Client: An arginine on one of the target's helices meets several binder side chains at once. The target is a DUF6876 domain-containing protein, or one domain of it, from Aetokthonos hydrillicola, and the binder is a nanobody.

Target: MSGAQEKKLKGMKMKLSDKASNLLLELRNFTGSETLFYIPPFKTFNYTEGVRYLAQEAGAYWLIQLIAGFQKDKRLKAKWEILLDFQLWKLTVNEDKTAVLCCEDGNYNVILSHKIEYTNFPLSEIELFCENQVLLLPTEH

Starting nanobody: QVQLQESGGGLVQAGGSLRLSCAVSGIPASELNMYWYRQAPGKQRELVAIIYTRGGIAYADSAKGRFTISRDNTKNTVYLQMDNLKPEDTAVYYCNAERGRDSYWGQGTQVTVSS

Here is the predicted structure of the unmutated complex.
């Protein structure tokens, strides 16, 4: 019966993978943004149409808020001249639904790493850029 | 100096199979998001498959069920296994790699599927 259990588990992974797969493909279609959005209370932090699509489809407005809040973090402020220009944000989600949100500069130096105890974010990983306090998909750069 | 080199293209009859390789030098392939694109004559380049650094995989509709993307970190190589090939799969296939703001392209490999 281990073969039947394996097939059922594989079928469940394919179903989740198909939804995640479609999201990954759709994100690649965002190559720019005509409109910028902000998320209260952060008036000087904006996000693009592509990031809005991600937040809507993945239930991930919390991710935008978290990154916006980190803009005042002392670790980012210590290198603000460089980090205002460019930040690389990486979210990685583990099988147990824990996650790590990491910020790097443009030379792949880790600036901060933040543990998340639970998320139902549907992708195992996502990268976002933040440039002059605008959060965007890499393809919108 | 990061470089991508595609190989494995060629002429194949419809229904046949090919495995494309994208050899990566200058950086571990495990640190890259990797993409296969293709471009047929007179058409726009189109995304075929994605493999992310932690193994997230996606396929375009035209590739689902027939193509398989994979990565072998010991050989620092990304593959596109293409099965049940059709004449409309005829194109130059490109591998593309991204790390943060850095993007790298191979020269492409021709795949020709005869009917």
């Amino acid at each position: 019966m281990s073969g039947a259990q394996e097939k059922k588990l594989k079928g469940m992974k394919m179903k989740l993978s198909d939804k995640a797969s479609n999201l990954l493909l759709e994100l690649r279609n965002f190559t720019g943004s005509e409109t910028l959005f902000y998320i209260p209370p952060f008036k000087t932090f904006n996000y693009t149409e592509g990031v809005r699509y991600l937040a809507q489809e993945a239930g991930a407005y919390w991710l935008i808020q978290l990154i916006a809040g980190f803009q005042k973090d002392k670790r980012l402020k210590a290198k603000w001249e460089i980090l205002l220009d460019f930040q690389l944000w990486k979210l990685t989600v583990n099988e147990d639904k824990t996650a790590v949100l990491c910020c790097e500069d443009g030379n792949y130096n880790v600036i901060l790493s933040h543990k998340i105890e639970y998320t139902n974010f549907p992708l195992s990983e996502i990268e976002l850029f933040c440039e002059n306090q605008v959060l965007l998909l890499p393809t919108e750069h | 100096q990061v470089q991508l080199q595609e190989s494995g293209g060629g002429l194949v009859q419809a229904g046949g199979s090919l495995r494309l390789s994208c050899a990566v030098s200058g950086i571990p392939a495990s640190e890259l998001n990797m993409y296969w694109y293709r471009q047929a004559p007179g058409k726009q380049r189109e995304l075929v498959a994605i493999i992310y650094t932690r193994g997230g995989i996606a396929y375009a509709d035209s590739a689902k069920g027939r193509f398989t993307i994979s990565r072998d970190n010991t050989k620092n190589t990304v593959y596109l296994q293409m099965d049940n090939l059709k004449p409309e799969d005829t194109a130059v296939y490109y591998c593309n790699a991204e790390r943060g703001r850095d993007s790298y392209w191979g020269q492409g490999t021709q795949v020709t599927v005869s009917s």

What surrounds that arginine?

Consultant: Numbering each chain sequentially, it is the target's Arg28. Binder Tyr35 and Tyr37 hydrogen-bond to it, Glu98 forms a salt bridge, and Leu47 rests against it. CDR2 reaches from that helix to a target strand carrying Glu125, while CDR3 meets the target's Tyr108. All structures and outcomes here come from computation, not experiment. Each variant is compared with the template, the best design so far.

Client: What happens on swapping arginine 99 to phenylalanine? This CDR3 residue lies against target Tyr108 and hydrogen-bonds to it through the backbone.

Consultant: Predicted affinity falls sharply, and no reliable pose emerges. Phenylalanine has the same backbone, so the arginine's flexibility or charge probably matters.

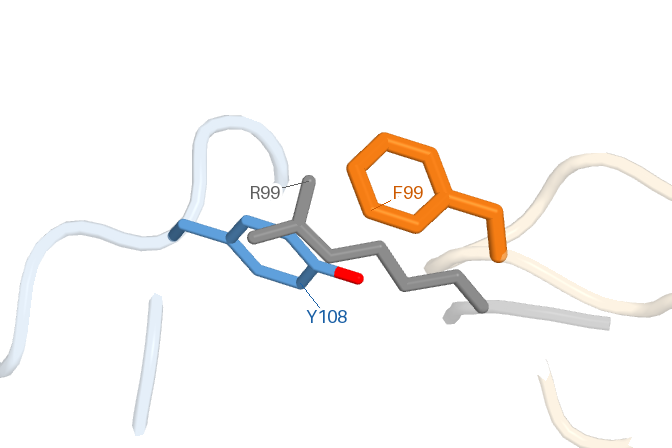
Arginine 99 to phenylalanine beside target Tyr108, with the old side chain gray, the new one orange and target residues blue. Throughout, dashed lines are the polar contacts of just the one model drawn; only those that persist from model to model count as bonds in the text.

Client: And tyrosine 59 to threonine with arginine 101 to isoleucine? Tyr59 in CDR2 grazes target Ser21 and Leu25; Arg101 in CDR3 rests on target Phe86, Phe129 and His141.

Consultant: The pair is predicted to impair binding greatly. Thr59 remains peripheral, and Ile101 keeps both phenylalanines but loses His141. Either swap could be responsible.

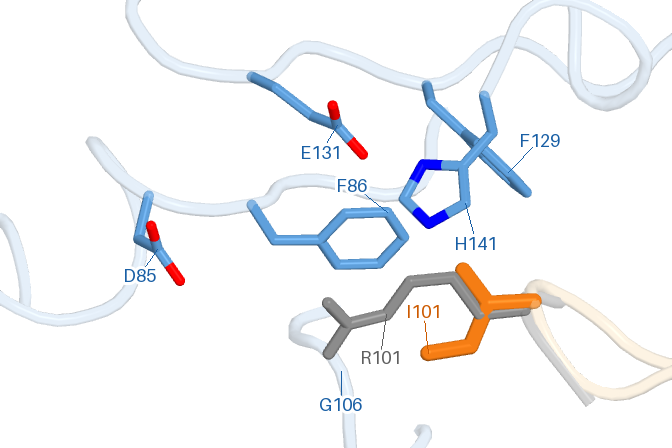
Arginine 101 to isoleucine near target Phe86, Phe129 and His141.

Client: Aspartate 102 in CDR3 hydrogen-bonds to target Tyr108. What about changing it to threonine?

Consultant: Predicted affinity holds steady, so the template stays. Thr102 only brushes Tyr108. Elsewhere, binder Asn33 gains a hydrogen bond to target Glu127, and binder Ala58 loses target Leu25. The aspartate's bond seems dispensable.

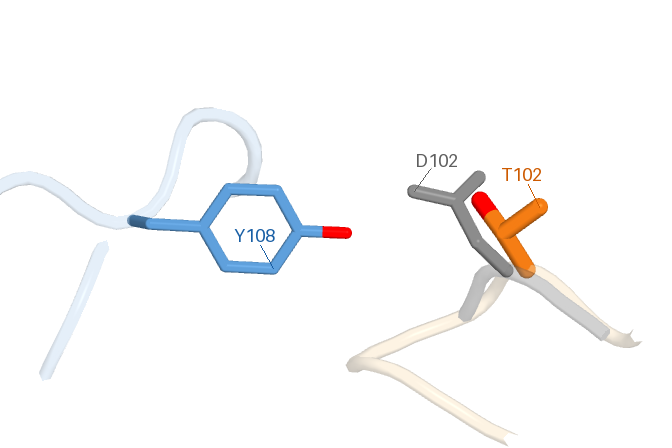
Aspartate 102 to threonine beside target Tyr108.

Client: How about threonine 53 to arginine, in CDR2, where the threonine hydrogen-bonds to target Glu125?

Consultant: There is little predicted change, and Thr53 stays. The arginine forms a salt bridge with target Glu127 but approaches the target's positive Lys90, so attraction and repulsion may cancel.

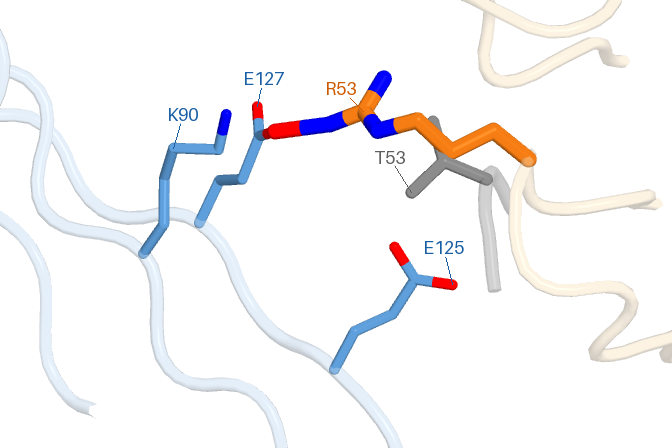
Threonine 53 to arginine among target Lys90, Glu125 and Glu127.

Client: Alanine 58 in CDR2 nestles against the target helix at Ser21, Leu24 and Leu25. Does alanine 58 to threonine fit?

Consultant: It brings a large fall in predicted affinity. Thr58 touches Ser21 and Leu24 but no longer Leu25. A branched side chain is probably too bulky this close to the helix.

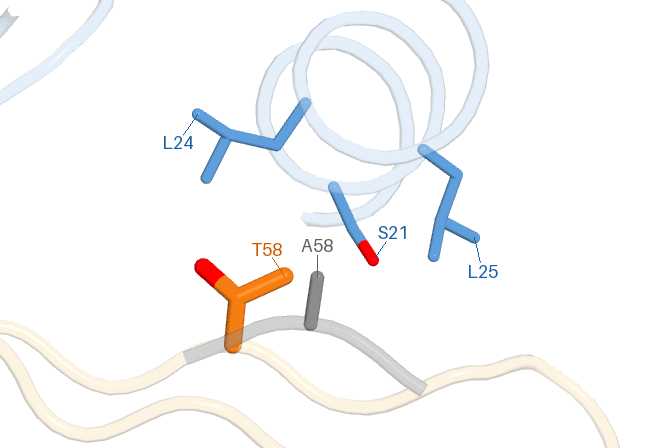
Alanine 58 to threonine against target Ser21, Leu24 and Leu25.

Client: Take arginine 99 to tryptophan with arginine 101 to serine. The first meets target Tyr108, the second target Phe86, Phe129 and His141.

Consultant: Predicted affinity falls steeply, and the complex cannot be modelled with confidence. A bulky ring at 99 or lost reach at 101 could explain it.

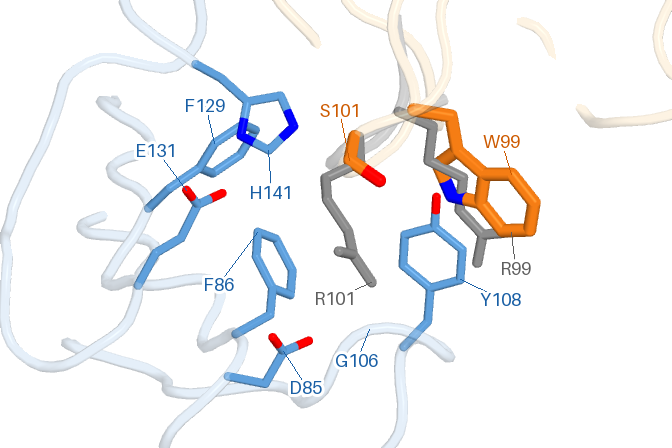
Arginine 99 to tryptophan and arginine 101 to serine, laid onto the template's pose near target Phe86, Tyr108 and Phe129.

Client: Asparagine 33 in CDR1 hardly reaches target Glu125 and Glu127. What does asparagine 33 to glutamine do?

Consultant: It is predicted to impair binding severely, leaving no dependable pose. The contacts don't explain why one extra methylene costs so much.

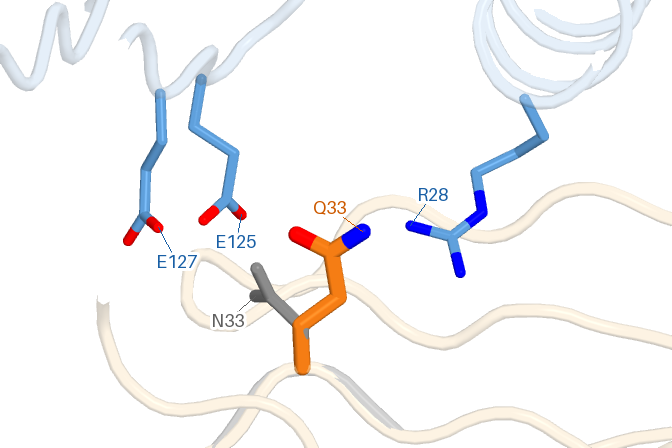
Asparagine 33 to glutamine, laid onto the template's pose near target Arg28, Glu125 and Glu127.

Client: And asparagine 33 to tyrosine, beside those same glutamates?

Consultant: Predicted affinity rises, and this variant becomes the template. Tyr33 lies against both glutamates and hydrogen-bonds to Glu125. A flat, rigid ring probably covers their side chains in a way neither amide can.

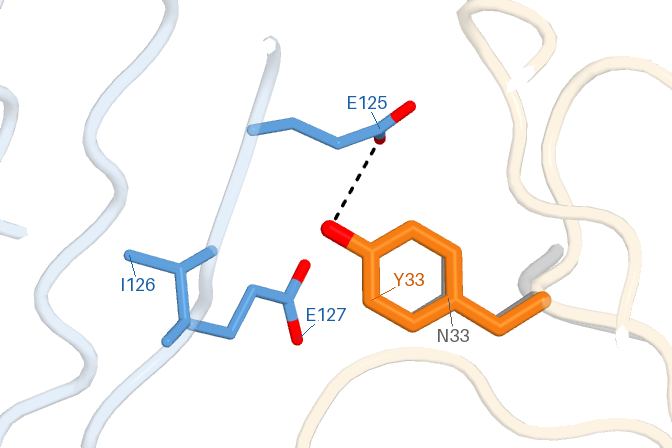
Asparagine 33 to tyrosine over target Glu125, Ile126 and Glu127.

Client: What about arginine 99 to histidine with arginine 101 to methionine? In this template, Arg99 meets target Tyr108 and Arg101 meets target Phe86 and Phe129.

Consultant: Predicted affinity falls a long way. Yet His99 keeps the Tyr108 contacts, and Met101 keeps both phenylalanines and adds target His141. Contacts don't account for this; losing two positive charges near an acidic stretch of the target might.

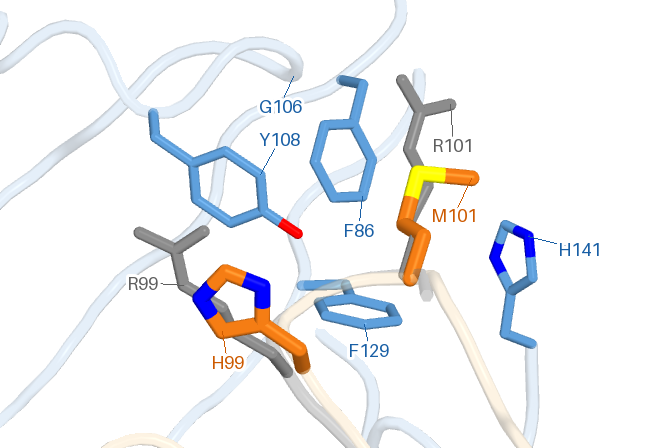
Arginine 99 to histidine and arginine 101 to methionine near target Phe86, Tyr108, Phe129 and His141.

Client: Consider glutamate 31 to tyrosine with tyrosine 52 to leucine. Glu31 in CDR1 has no lasting target contact; Tyr52 in CDR2 leans on target Leu24 and Glu125.

Consultant: Together they are predicted to improve binding, and both enter the template. Tyr31 makes no lasting contact either, and Leu52 keeps the same partners. Leucine may fit more snugly, or removing a negative charge may help, but neither swap can be credited separately.

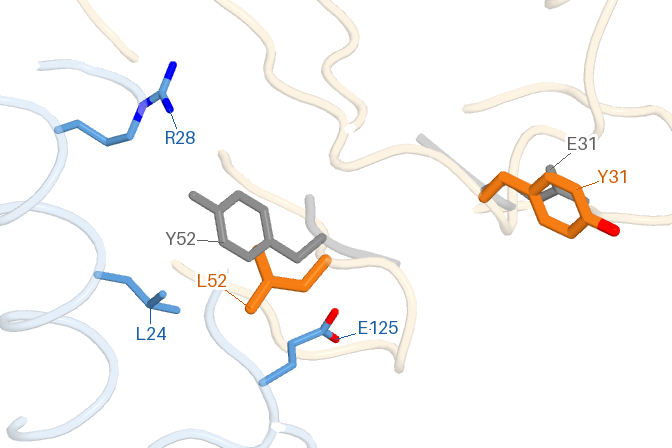
Glutamate 31 to tyrosine and tyrosine 52 to leucine, with target Leu24, Arg28 and Glu125.

Client: What of alanine 58 to serine with glutamate 98 to arginine? Ala58 touches target Ser21, Leu24 and Leu25, and Glu98 in CDR3 pairs with target Arg28.

Consultant: The fall in predicted affinity is large. Ser58 hydrogen-bonds to Ser21 and loses Leu25. Arg98 leaves Arg28 for target Glu127 and Pro138, while binder Thr53 and Gly100 lose backbone bonds to target Glu125 and Glu127, respectively. I suspect the charge reversal, though this pair cannot establish that.

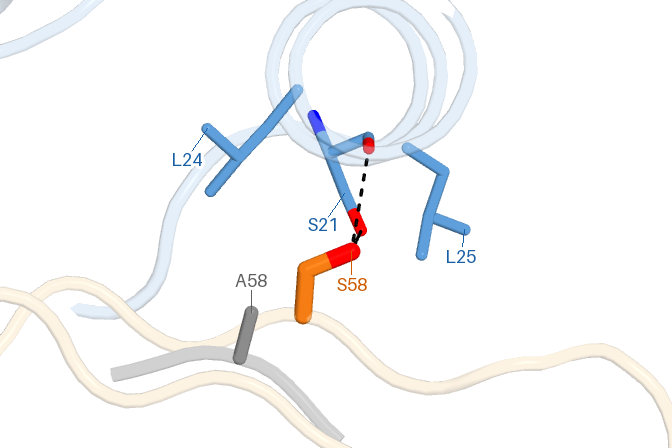
Alanine 58 to serine against target Ser21, Leu24 and Leu25.

Client: Tyr33 covers target Glu125 and Glu127 and hydrogen-bonds to the former. How does tyrosine 33 to phenylalanine fare?

Consultant: Predicted affinity is essentially unchanged, and Tyr33 stays. Phenylalanine covers both glutamates without the hydrogen bond, suggesting that the ring supplies most of the benefit.

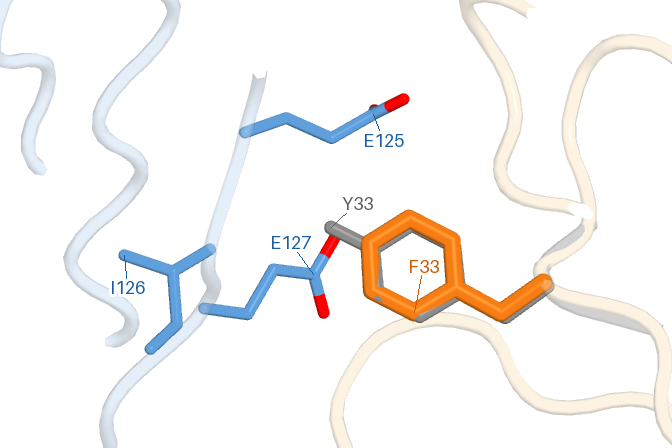
Tyrosine 33 to phenylalanine over target Glu125, Ile126 and Glu127.

Client: And tyrosine 35 to leucine with glutamate 98 to aspartate? Tyr35 in CDR1 flanks and hydrogen-bonds to target Arg28, and Glu98 supplies the salt bridge.

Consultant: This is predicted to impair binding heavily, with no trustworthy pose. Leucine lacks the ring and hydroxyl, and aspartate has a shorter reach, so either may loosen the hold on Arg28.

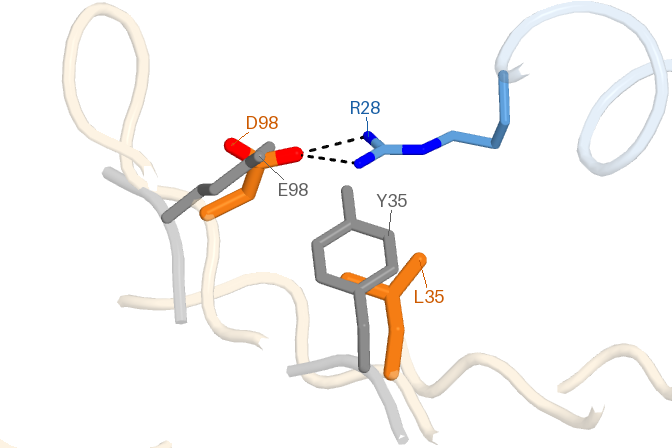
Tyrosine 35 to leucine and glutamate 98 to aspartate around target Arg28.

Client: The backbone of glycine 100 in CDR3 hydrogen-bonds to target Glu127. What follows from glycine 100 to arginine?

Consultant: Predicted affinity falls. Arg100 touches target Leu88 and Tyr108, forms a salt bridge with target Glu104 and bonds to the backbone of target Asp105; binder Tyr33 also gains a bond to Glu127. However, the Gly100 bond disappears, and binder Arg99 and Asp102 lose theirs to Tyr108. The new side chain probably shifts the loop, costing more than it adds.

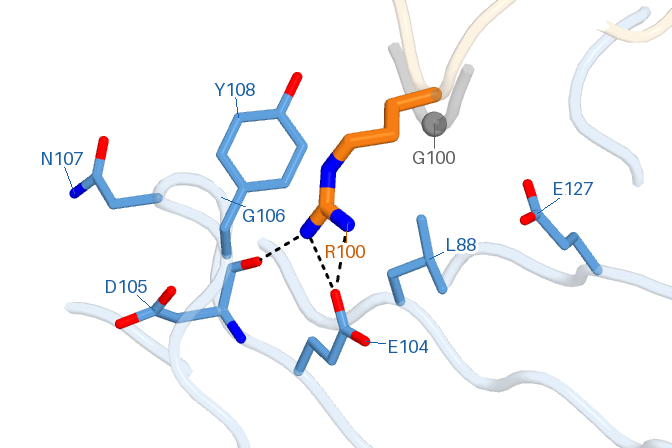
Glycine 100 to arginine near target Leu88, Glu104, Asp105 and Tyr108.

Client: Glycine 56 in CDR2 has no stable contact with the target. What about glycine 56 to aspartate?

Consultant: Predicted affinity rises, making this the template. Asp56 touches target Leu16 and hydrogen-bonds to both the side chain and backbone of target Ser124. Binder Arg54 also gains bonds to target Lys13 and Ser124. This network apparently outweighs placing a negative charge near target Glu125.

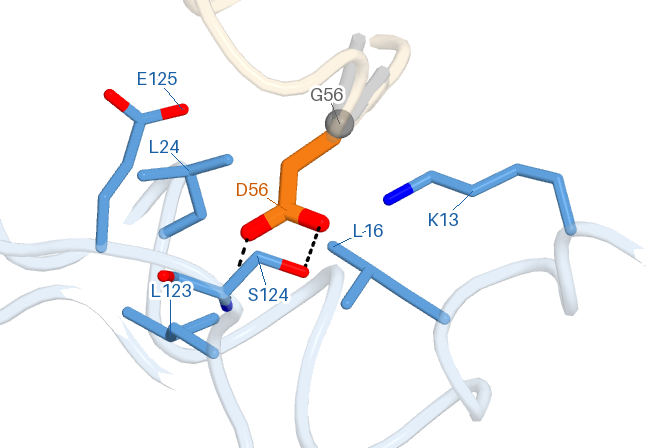
Glycine 56 to aspartate among target Lys13, Leu16, Ser124 and Glu125.

Client: On this template, what does aspartate 102 to threonine do? Asp102 still hydrogen-bonds to target Tyr108.

Consultant: Again, predicted affinity hardly moves, and Asp102 stays. Threonine just skims Tyr108, and binder Gly100 loses its bond to target Glu127. Neither bond appears essential.

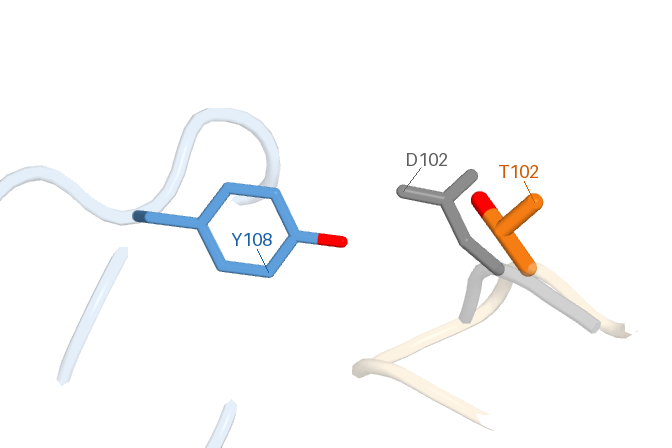
Aspartate 102 to threonine next to target Tyr108.

Client: And alanine 58 to serine alone, where alanine touches target Ser21, Leu24 and Leu25?

Consultant: The prediction is about level, so Ala58 remains. The small, unbranched serine trades Leu25 for hydrogen bonds to Ser21. That points to Arg98 as the problem in the earlier pair, although the template has since changed.

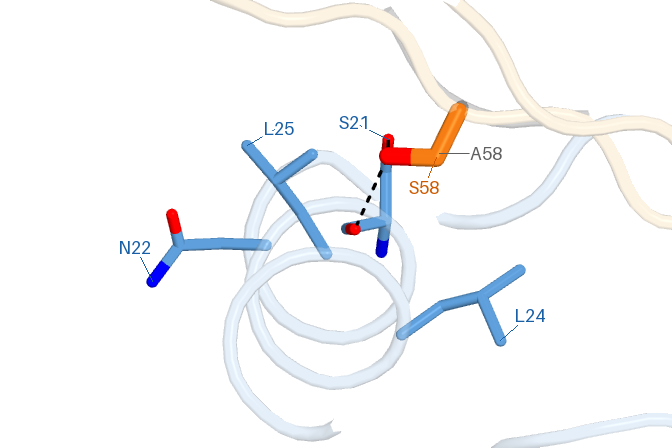
Alanine 58 to serine near target Ser21, Asn22, Leu24 and Leu25.

Client: What about arginine 54 to leucine, in CDR2? Arg54 lies against the target's Thr92, Ser124 and Glu125, and hydrogen-bonds to its Lys13, Val93, Asn94, Ser124 and Glu125.

Consultant: Predicted affinity stays about the same, and Arg54 is kept. Leucine preserves the packing and the backbone bond to Glu125 while losing the other bonds. Those may add little because water competes for them.

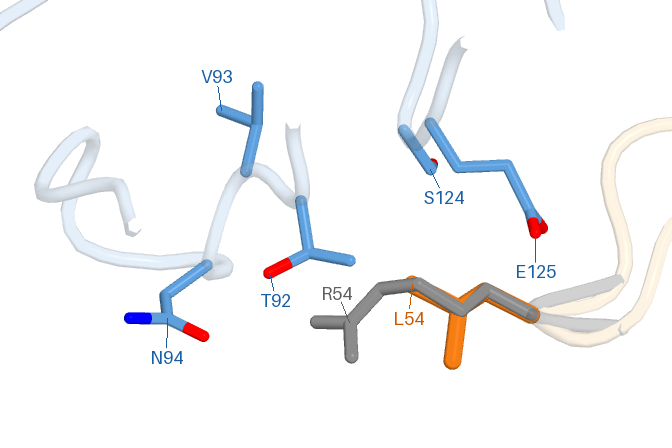
Arginine 54 to leucine near target Thr92, Asn94, Ser124 and Glu125.

Client: Which design comes out best?

Consultant: The one carrying glutamate 31 to tyrosine, asparagine 33 to tyrosine, tyrosine 52 to leucine and glycine 56 to aspartate. Its predicted affinity is far above the start's, and its interface is confidently modelled.

Final nanobody: QVQLQESGGGLVQAGGSLRLSCAVSGIPASYLYMYWYRQAPGKQRELVAIILTRGDIAYADSAKGRFTISRDNTKNTVYLQMDNLKPEDTAVYYCNAERGRDSYWGQGTQVTVSS

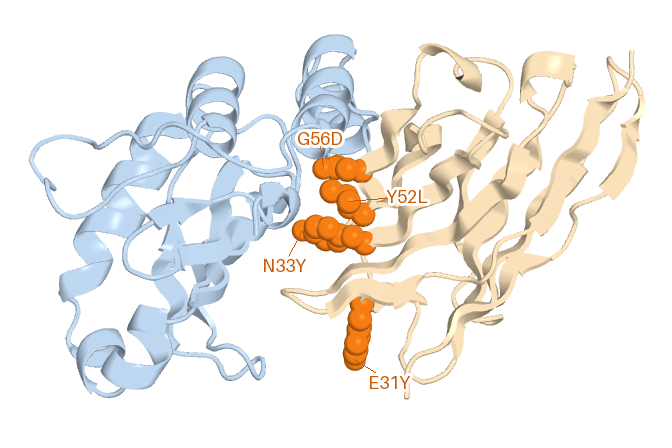
The final complex, with the target pale blue, the binder pale orange and the changed side chains as orange spheres.

Client: So what does this target want from a binder?

Consultant: The predictions favor keeping binder Tyr35, Tyr37, Leu47 and Glu98 around target Arg28. Along the target's Leu24 and Leu25, they favor hydrophobic packing from binder Ile50 and Leu52, with a small, unbranched residue at 58. An aromatic ring at binder position 33 suits target Glu125 and Glu127, and aspartate at 56 suits target Ser124. In CDR3, they favor Arg99, Gly100 and Arg101, though Arg101 is only ever changed alongside another residue. Binder positions 53, 54 and 102 tolerate the alternatives tried.

They disfavor glutamine at 33, threonine at 58, rings at 99, arginine at 100 and probably any disturbance of the partners of target Arg28.